A surface that sets acidic side chains beside aromatic and aliphatic ones asks two things of a binder: it must cover the nonpolar groups, and it must offer polar partners to the carboxylates and amides that lose water alongside them. The site considered here, on a Streptomycetaceae protein annotated as phage tail assembly chaperone protein, E, or 41 or 14, is such a surface, and the binder is a nanobody. All structures and outcomes come from computation, with none measured by experiment.

The target sequence, which may be a single domain of the protein, is: MGQRFTVEPLGQQEYLVRAESSTQIVESRLQLTKSDLDMLDVPAADERRVAEAAMEFLAERQPTLNLPDFIDLRDIAANYDDFADELRRRLTAA

The starting nanobody is: QVQLQESGGGLVQAGGSLRLSCAASGNIISRYSMGWYRQAPGKEREFVAAISRDGRTLYADSVKGRFTISRDNAKNTVYLQMNSLKPEDTAVYYCASGLNRYWGQGTQVTVSS

Structure prediction before any mutation:
């Protein structure tokens, strides 16, 4: 399905994203501020699902073992023009 | 295309200070989080510090309290102020942006004992 990673809550709208290979572990702090969610028109009803969908999007477009240690949704949107539309689509798909 | 250029590296005595700069092409500093990484010979590249667009910062435990990352959006530049330097800080320092898709060529920092 693409690159493997896990997403675990850290509290306070932050998630630990962990990508592993046989030789390294890369951990990123993904922040989902209310301001960013509002700007991207994303409902805040299930933050973990939002974090997972955002990371699925990103894993399809770049290596997860190269991800920075700090990520927020605006960074993703600034780097990928289709992110907001794709995120909303993934969150509303059944 | 994003271009990043580090500067400010050099030789310094243990306990000393250096300030690294990362100048970026265009206005990308105001649009992206920025990070500093370092790599010593024979070792993996490791995280040093990051700063978000709105100024939130994150530091590796090994540098917390000694290093400060900052940004000057008007100059399209990110800085790393390194104080209380140790020989263990010797490495090539790189800045990165664009979710680590864009990297500078690095600047050498050598801390002598």
């Amino acid at each position: 399905m693409g690159q493997r990673f896990t997403v675990e809550p850290l509290g306070q709208q932050e998630y630990l994203v962990r990508a592993e290979s046989s030789t390294q572990i890369v951990e990123s702090r993904l922040q989902l501020t209310k301001s960013d969610l509002d700007m991207l028109d994303v409902p805040a009803a299930d933050e973990r699902r939002v974090a997972e969908a955002a990371m699925e999007f990103l894993a399809e477009r770049q290596p997860t073992l190269n991800l920075p240690d700090f990520i927020d949704l605006r960074d993703i949107a600034a780097n990928y023009d289709d992110f907001a539309d794709e995120l909303r689509r993934r969150l509303t798909a059944a | 295309q994003v271009q990043l250029q580090e500067s400010g590296g050099g030789l310094v005595q243990a306990g000393g200070s250096l300030r690294l700069s990362c100048a970026a092409s265009g206005n990308i500093i105001s649009r992206y989080s920025m990070g500093w990484y370092r790599q010593a010979p024979g070792k993996e590249r490791e995280f040093v510090a990051a700063i978000s667009r709105d100024g939130r910062t994150l530091y590796a435990d090994s540098v917390k309290g000694r290093f400060t990352i900052s940004r000057d959006n008007a100059k399209n530049t990110v800085y790393l102020q390194m104080n209380s330097l140790k020989p263990e800080d010797t490495a090539v320092y790189y800045c990165a942006s664009g979710l680590n898709r864009y990297w500078g060529q690095g600047t050498q920092v050598t801390v002598s004992s």

Numbering is sequential along each chain and follows no antibody scheme. In the starting model, CDR1 lies against the target helix bearing Asp75, Ala78 and Asn79, while CDR2 meets target Gln31, Phe70, Asp72 and Arg74. CDR3 reaches target Gln62, Asn66, Pro68 and Asn79, and the binder's framework residues Tyr37 and Phe47 engage target Asp69. Every swap is in the binder, and each variant is compared with the template, meaning the best design up to that point.

The variant Arg31→Ile/Leu58→Ala is predicted to bind more tightly and becomes the template. Binder Arg31 only grazes target Asp75 and Ala78, and the isoleucine finds no steady partner. Shortening residue 58 moves its contact from target Asp69 to Phe70. Binder Ala50 also settles against that ring, and Leu99 gains target Ile71 and Asp75, although Tyr37 loses its hydrogen bond to target Asp69. The added packing may outweigh that loss, but neither swap can be credited alone.

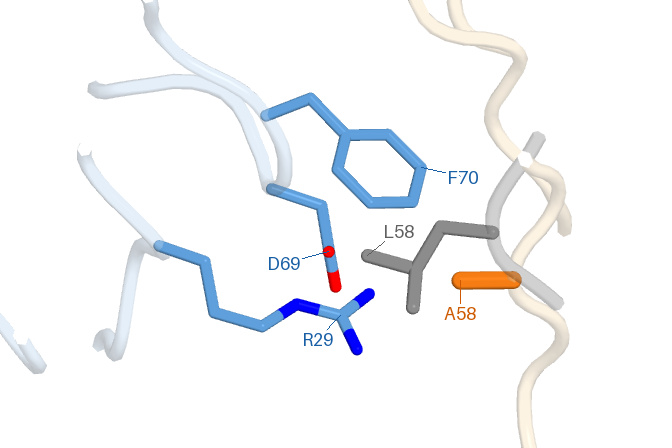
Leu58→Ala, with the old side chain in gray, the new one in orange, and target Arg29, Asp69 and Phe70 in blue. Each close-up shows one of several predicted models, with close polar atoms joined by dashes; the text goes by what most predictions agree on, which may be fewer bonds.

With Ala50→Val/Thr57→Leu/Gly98→Leu, the nanobody is predicted to bind far more weakly. In the template, Ala50 rests on target Phe70, Thr57 brushes the same ring, and Gly98 just reaches target Asn79. All three replacements are larger, so crowding is plausible, though the variant cannot be placed reliably enough to show where.

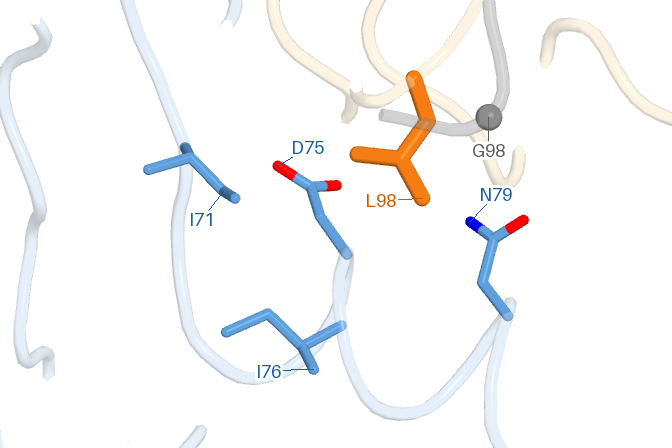
Gly98→Leu, shown with target Ile71, Asp75, Ile76 and Asn79.

Arg56→Leu on its own gives a design predicted to bind much more weakly. The arginine forms a salt bridge with target Glu14, hydrogen-bonds to Gln31 and lies against Phe70. Leucine could supply nonpolar contact but neither polar interaction, which may be why no dependable binding geometry emerges.

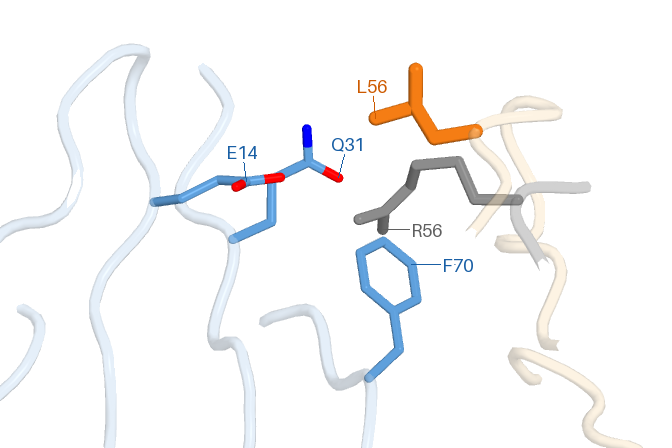
Arg56→Leu beside target Glu14, Gln31 and Phe70.

The Ser33→Asn variant is predicted to bind more tightly, and the swap is carried forward. In this template the serine makes only glancing contact with target Phe70 and Asp75, whereas asparagine packs against the ring and hydrogen-bonds to both Asp72 and Asp75. Its amide reaches farther than a hydroxyl and can donate to neighbouring carboxylates at once, which appears to suit this acidic patch.

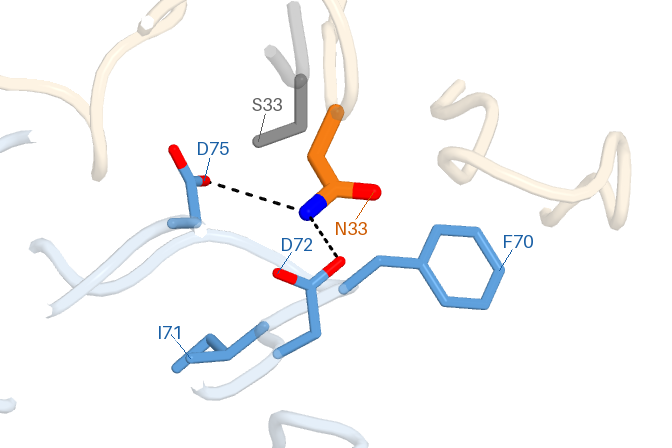
Ser33→Asn among target Phe70, Ile71, Asp72 and Asp75.

Combining Ala58→Leu/Arg101→Asp yields a variant predicted to bind far more weakly, with no trustworthy model of the complex. In the template, Ala58 touches target Phe70, while Arg101 hydrogen-bonds to the backbone and side chain of target Asn79 and leans on Tyr80. Aspartate is much shorter and brings negative charge toward an already acidic site. It is the likelier cause, since the starting design accommodates leucine at 58.

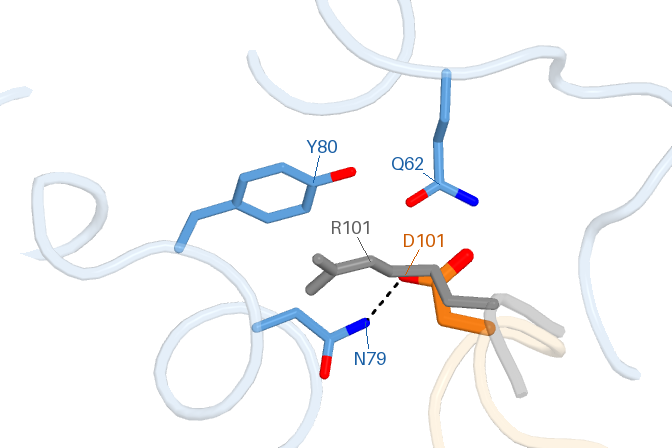
Arg101→Asp with target Gln62, Asn79 and Tyr80.

Ser30→Tyr/Asn33→Gly is predicted to bind much more weakly. Binder Ser30 scarcely reaches target Asn79, and the tyrosine makes no lasting contact. Glycine at 33 gives up the hydrogen bonds to target Asp72 and Asp75 along with the packing against Phe70. Loss of the amide probably dominates, and a new contact between binder Arg101 and target Gln62 does not make up the difference.

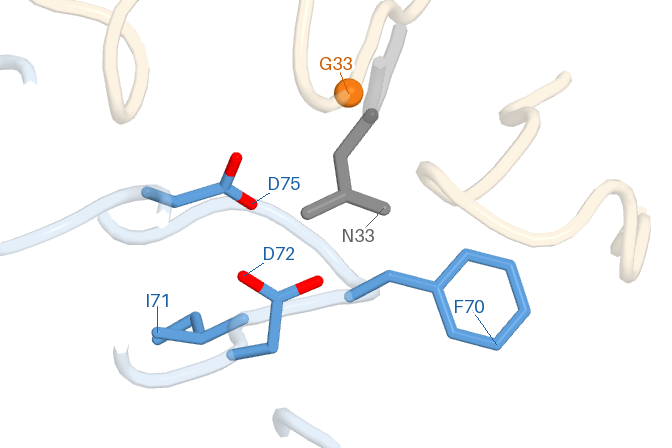
Asn33→Gly, drawn with target Phe70, Ile71, Asp72 and Asp75.

After the single swap Gly98→Ser, the design is predicted to bind far more weakly. Both residues merely skim target Asn79, so the contacts do not explain the result. Glycine may permit a backbone conformation in CDR3 that residues with side chains disfavor, an inference that also fits the earlier variant with leucine here.

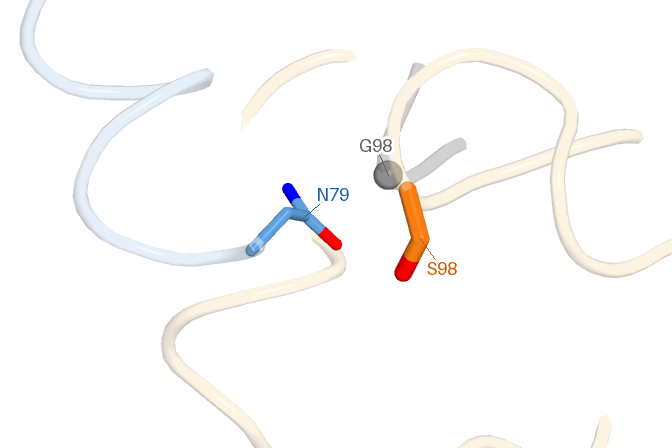
Gly98→Ser next to target Asn79.

The variant Asn100→Lys/Arg101→Tyr is predicted to bind much more weakly. Template Asn100 hydrogen-bonds to the backbone of target Asn66 and sits against Pro68, while Arg101 holds target Asn79 and Tyr80. The variant has no reliable placement from which to read new contacts. The loop keeps its net charge, which suggests that the position and shape of its polar groups matter beyond charge alone.

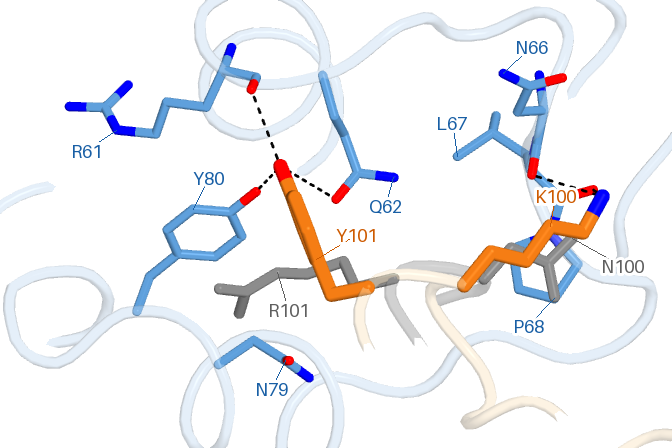
Asn100→Lys/Arg101→Tyr with target residues including Gln62, Asn66, Pro68, Asn79 and Tyr80.

With Asn33→Ser/Arg53→Ser/Arg101→Thr, the binder is again predicted to bind far more weakly, and its position on the target is uncertain. The swaps remove the amide that links target Asp72 and Asp75, the Arg53 salt bridge to target Asp72, and the long side chain that reaches target Asn79. Shortening polar residues in all three loops may leave too little to orient the nanobody, though their shares cannot be separated.

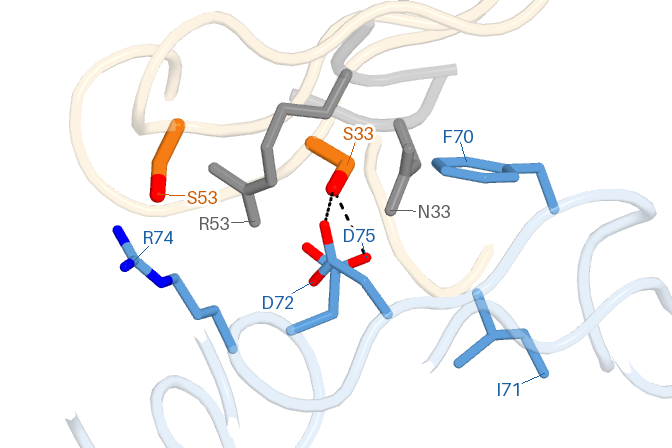
Asn33→Ser/Arg53→Ser near target Phe70, Asp72, Arg74 and Asp75.

Ile29→Phe/Arg53→Ser/Ala58→Leu is predicted to bind more tightly, and all three swaps enter the template. Binder residue 29 loses its contact with target Ala78, which Ile31 now covers. Serine at 53 forfeits the salt bridge to target Asp72 but removes a positive charge from beside target Arg74, and the restored Leu58 spans target Arg29 and Phe70. Relief of repulsion and broader packing are both plausible contributions, and neither is isolated.

The surrounding contacts also rearrange. Binder Tyr32 gains target Asn79, and the Asn33 backbone hydrogen-bonds to target Asp75, which Leu99 no longer touches. Binder Arg56 leaves target Glu14 and Phe70 and now pairs with Asp36 and Asp72.

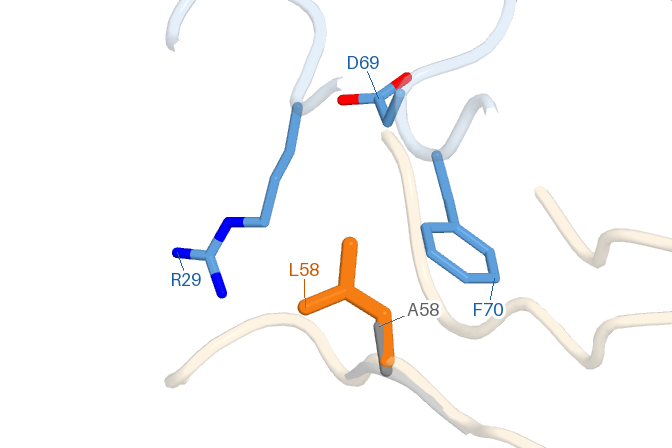
Ala58→Leu with target Arg29, Asp69 and Phe70, the previous binder superposed on the variant's pose.

The Leu99→Tyr variant is predicted to bind much more weakly. Leucine packs against target Pro68, Asn79 and Tyr80, and its backbone hydrogen-bonds to Gln62. Tyrosine touches a wider area, including target Leu58, Leu67 and Ile71, and hydrogen-bonds to Asp75 and the Ile76 backbone. However, the bond to target Gln62 and the Tyr80 contact disappear, as does the packing of binder Arg101 on target Asn79. The larger, more polar side chain may disturb the seating of CDR3, so a longer list of contacts need not mean a better fit.

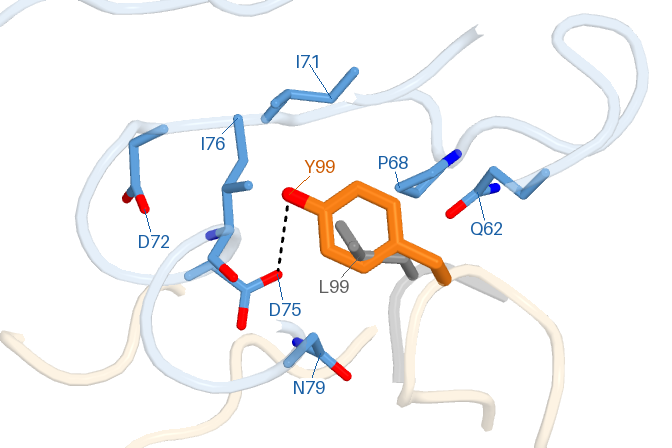
Leu99→Tyr amid target residues including Gln62, Pro68, Ile71, Asp75, Ile76 and Asn79.

Carrying Asn33→His/Leu58→Phe, the nanobody is predicted to bind far more weakly. Histidine contacts target Pro68, Phe70 and Asp75 and bonds to the Phe70 backbone, but the hydrogen bonds to Asp72 and Asp75 are gone. Phenylalanine at 58 keeps target Phe70 and loses Arg29. Binder Tyr32, Tyr37 and Ala50 also lose interactions, suggesting that one or both rings are too bulky for their neighbours to stay seated.

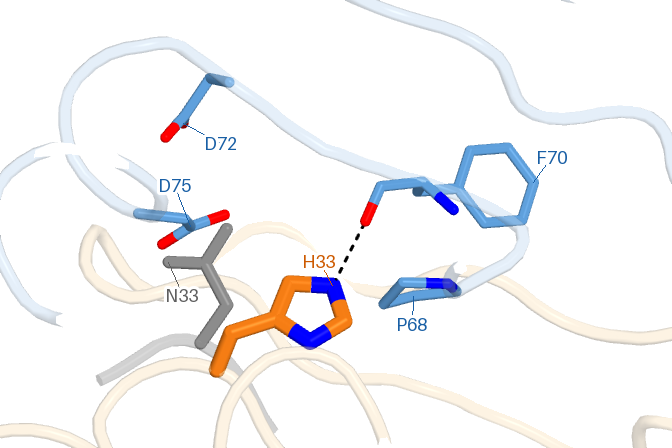
Asn33→His with target Pro68, Phe70, Asp72 and Asp75.

The reversion Asn33→Ser is predicted to bind much more weakly. Serine hydrogen-bonds to target Asp75 through both backbone and side chain, and binder Leu99 regains contact with that aspartate, but the bond to target Asp72 is absent. Together with the earlier forward swap, this points to reaching Asp72 as the likely advantage of asparagine.

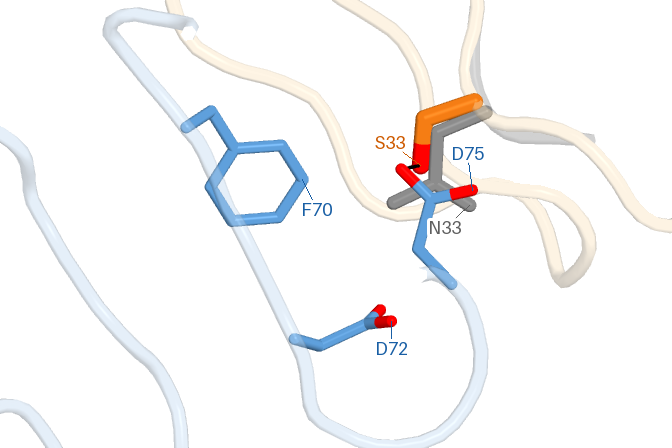
Asn33→Ser beside target Phe70, Asp72 and Asp75.

Ser53→Arg/Arg101→Val produces a variant predicted to bind far more weakly. Arginine at 53 forms salt bridges with target Asp72 and Asp75, yet again sits near the like charge of Arg74. Valine at 101 hardly reaches target Asn79, losing the arginine's hydrogen bond and packing, although the binder's Gly98 backbone picks up a bond there. Binder Asn33 gains contacts while Ala50, Asp54 and Arg56 shed some. The cost could lie in either loop, and the new salt bridges evidently do not cover it.

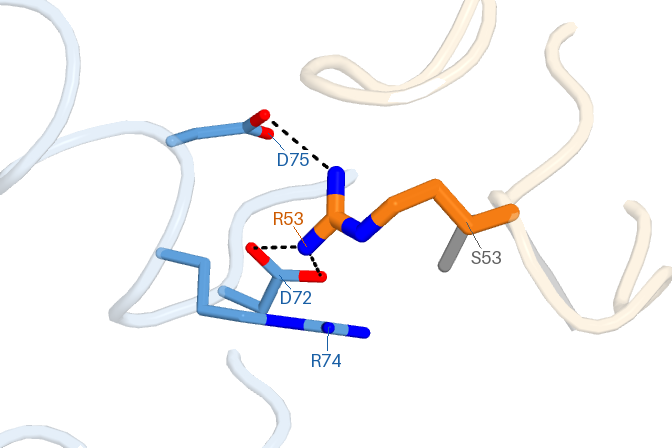
Ser53→Arg with target Asp72, Arg74 and Asp75, the previous binder overlaid on the variant's pose.

The variant Tyr32→His/Ser52→Val/Arg56→Met is predicted to bind more weakly. Histidine keeps target Ala78 but exchanges Asn79 for Arg74 and Asp75, and valine rests on target Phe70 as serine does. Methionine has no stable partner, whereas Arg56 hydrogen-bonds to target Gln31, touches Thr33 and pairs with Asp36 and Asp72. Losing this network is the most evident cost, perhaps softened by a new backbone bond from binder Ser30 to target Asn79 and extra packing by Leu99.

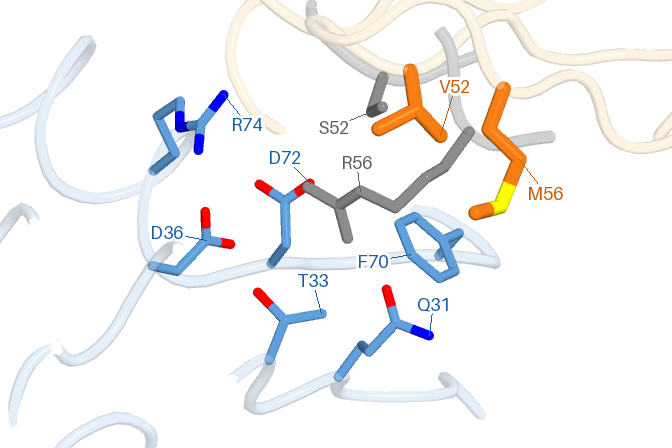
Ser52→Val/Arg56→Met with target Gln31, Thr33, Asp36, Phe70, Asp72 and Arg74.

With Asp54→Leu/Arg56→Asn, the design is predicted to bind much more weakly and has no convincing docked arrangement. In the template, binder Asp54 forms a salt bridge with target Arg74, and binder Arg56 with target Asp36 and Asp72. Each also lies near a like charge, but the result of neutralizing both suggests that this alternating arrangement is favorable on balance.

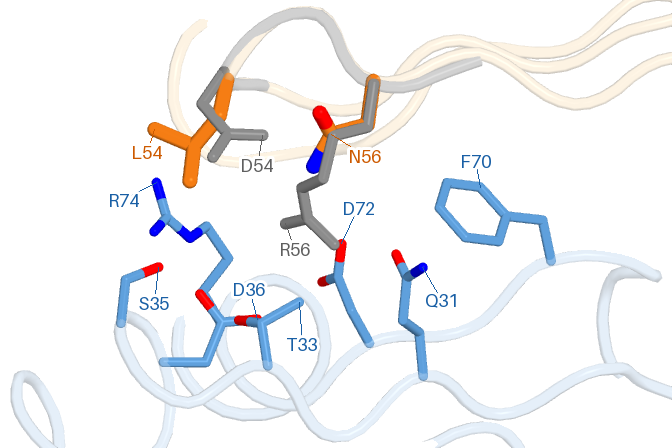
Asp54→Leu/Arg56→Asn superposed on the template's pose, with target residues including Gln31, Asp36, Asp72 and Arg74.

Tyr32→Asn/Asn33→His/Leu99→His is predicted to bind far more weakly. The modelled complex is too uncertain to assign contacts. The swaps replace the ring covering target Ala78 and Asn79, the amide bonded to target Asp72, and the leucine against target Pro68 and Tyr80, so both packing and hydrogen bonding probably suffer.

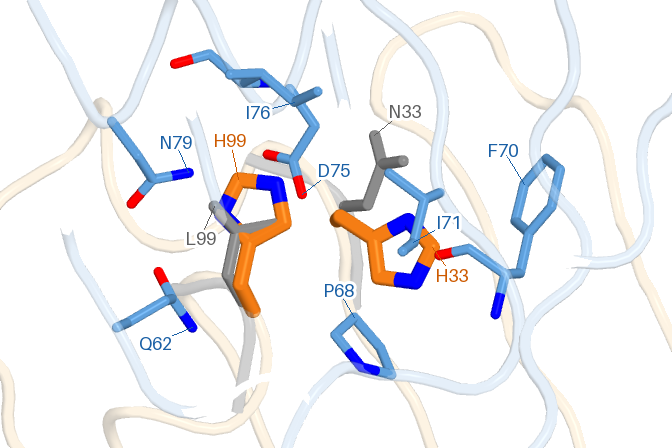
Asn33→His/Leu99→His overlaid on the template's pose, with target residues including Gln62, Pro68, Phe70, Asp75 and Asn79.

The pair Ile31→Pro/Asn100→Phe gives a nanobody predicted to bind much more weakly, in a shifted position. Proline loses the isoleucine's contact with target Ala78 and may constrain CDR1. Phenylalanine lies against target Asn66, but its ring cannot replace the hydrogen bond to that residue's backbone, and the contact with target Pro68 is lost. Either swap could underlie the displacement.

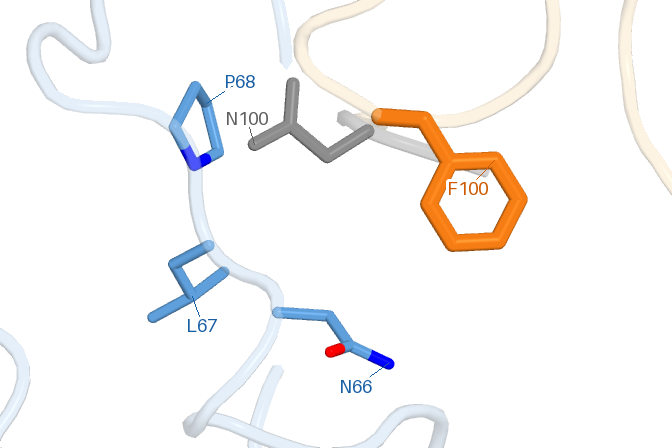
Asn100→Phe alongside target Asn66, Leu67 and Pro68.

The Leu99→Gln variant is predicted to bind far more weakly. The nanobody moves, and residue 99 leaves target Gln62, Pro68, Asn79 and Tyr80 to touch Val26 and hydrogen-bond with Ser28 and the Glu27 backbone. Binder Ile31, Tyr32 and Asp54 lose packing on the target helix. A polar amide seems a poor substitute for leucine on this patch, in keeping with the tyrosine and histidine variants.

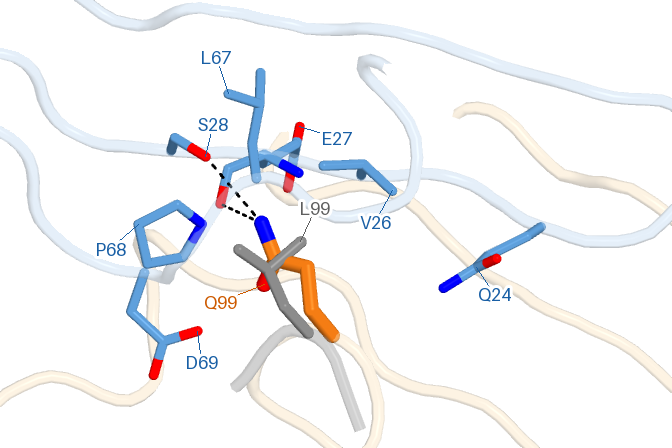
Leu99→Gln with target residues including Val26, Glu27, Ser28 and Pro68, the previous binder superposed on the variant's pose.

The best design overall is therefore the template established by Ile29→Phe/Arg53→Ser/Ala58→Leu. Because position 58 returns to leucine, it differs from the start by Ile29→Phe/Arg31→Ile/Ser33→Asn/Arg53→Ser. It is predicted to bind far more tightly than the starting nanobody, and its interface is modelled with confidence.

Its sequence is: QVQLQESGGGLVQAGGSLRLSCAASGNIFSIYNMGWYRQAPGKEREFVAAISSDGRTLYADSVKGRFTISRDNAKNTVYLQMNSLKPEDTAVYYCASGLNRYWGQGTQVTVSS

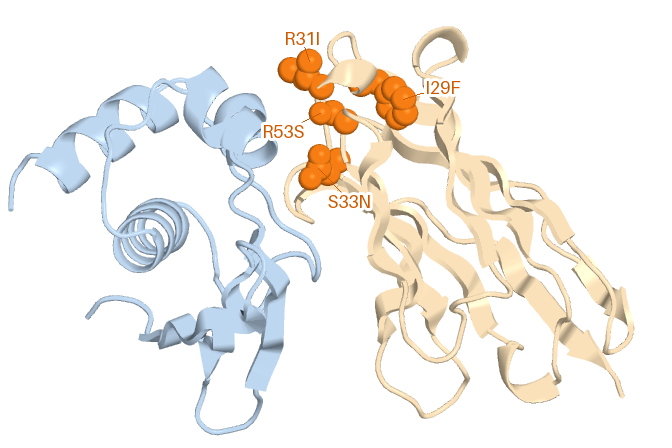
The whole final complex, with the target in pale blue, the binder in pale orange, and side chains that differ from the start as orange spheres.

Against this target, the predictions favor polar groups of the right reach around the aspartates and moderately sized side chains on the nonpolar patches. The clearest support, from single swaps, is for four binder positions: asparagine at 33 to reach target Asp72 while lying against Asp75, arginine at 56 to engage target Gln31 and nearby carboxylates, glycine at 98, and leucine at 99 against target Pro68 and Tyr80. Combined swaps suggest, less directly, keeping binder Asn100 for the target Asn66 backbone, Arg101 for target Asn79, and Asp54 with a small neutral residue at 53 near target Arg74. In the preferred model, binder Ala50, Ser52 and Leu58 surround target Phe70, Ile31 and Tyr32 cover target Ala78, and framework Tyr37 and Phe47 hold target Asp69. The predictions disfavor a shorter or ring-bearing residue at 33, loss of the charge at 56, a side chain at 98, and polar or aromatic replacements at 99, even when these add contacts.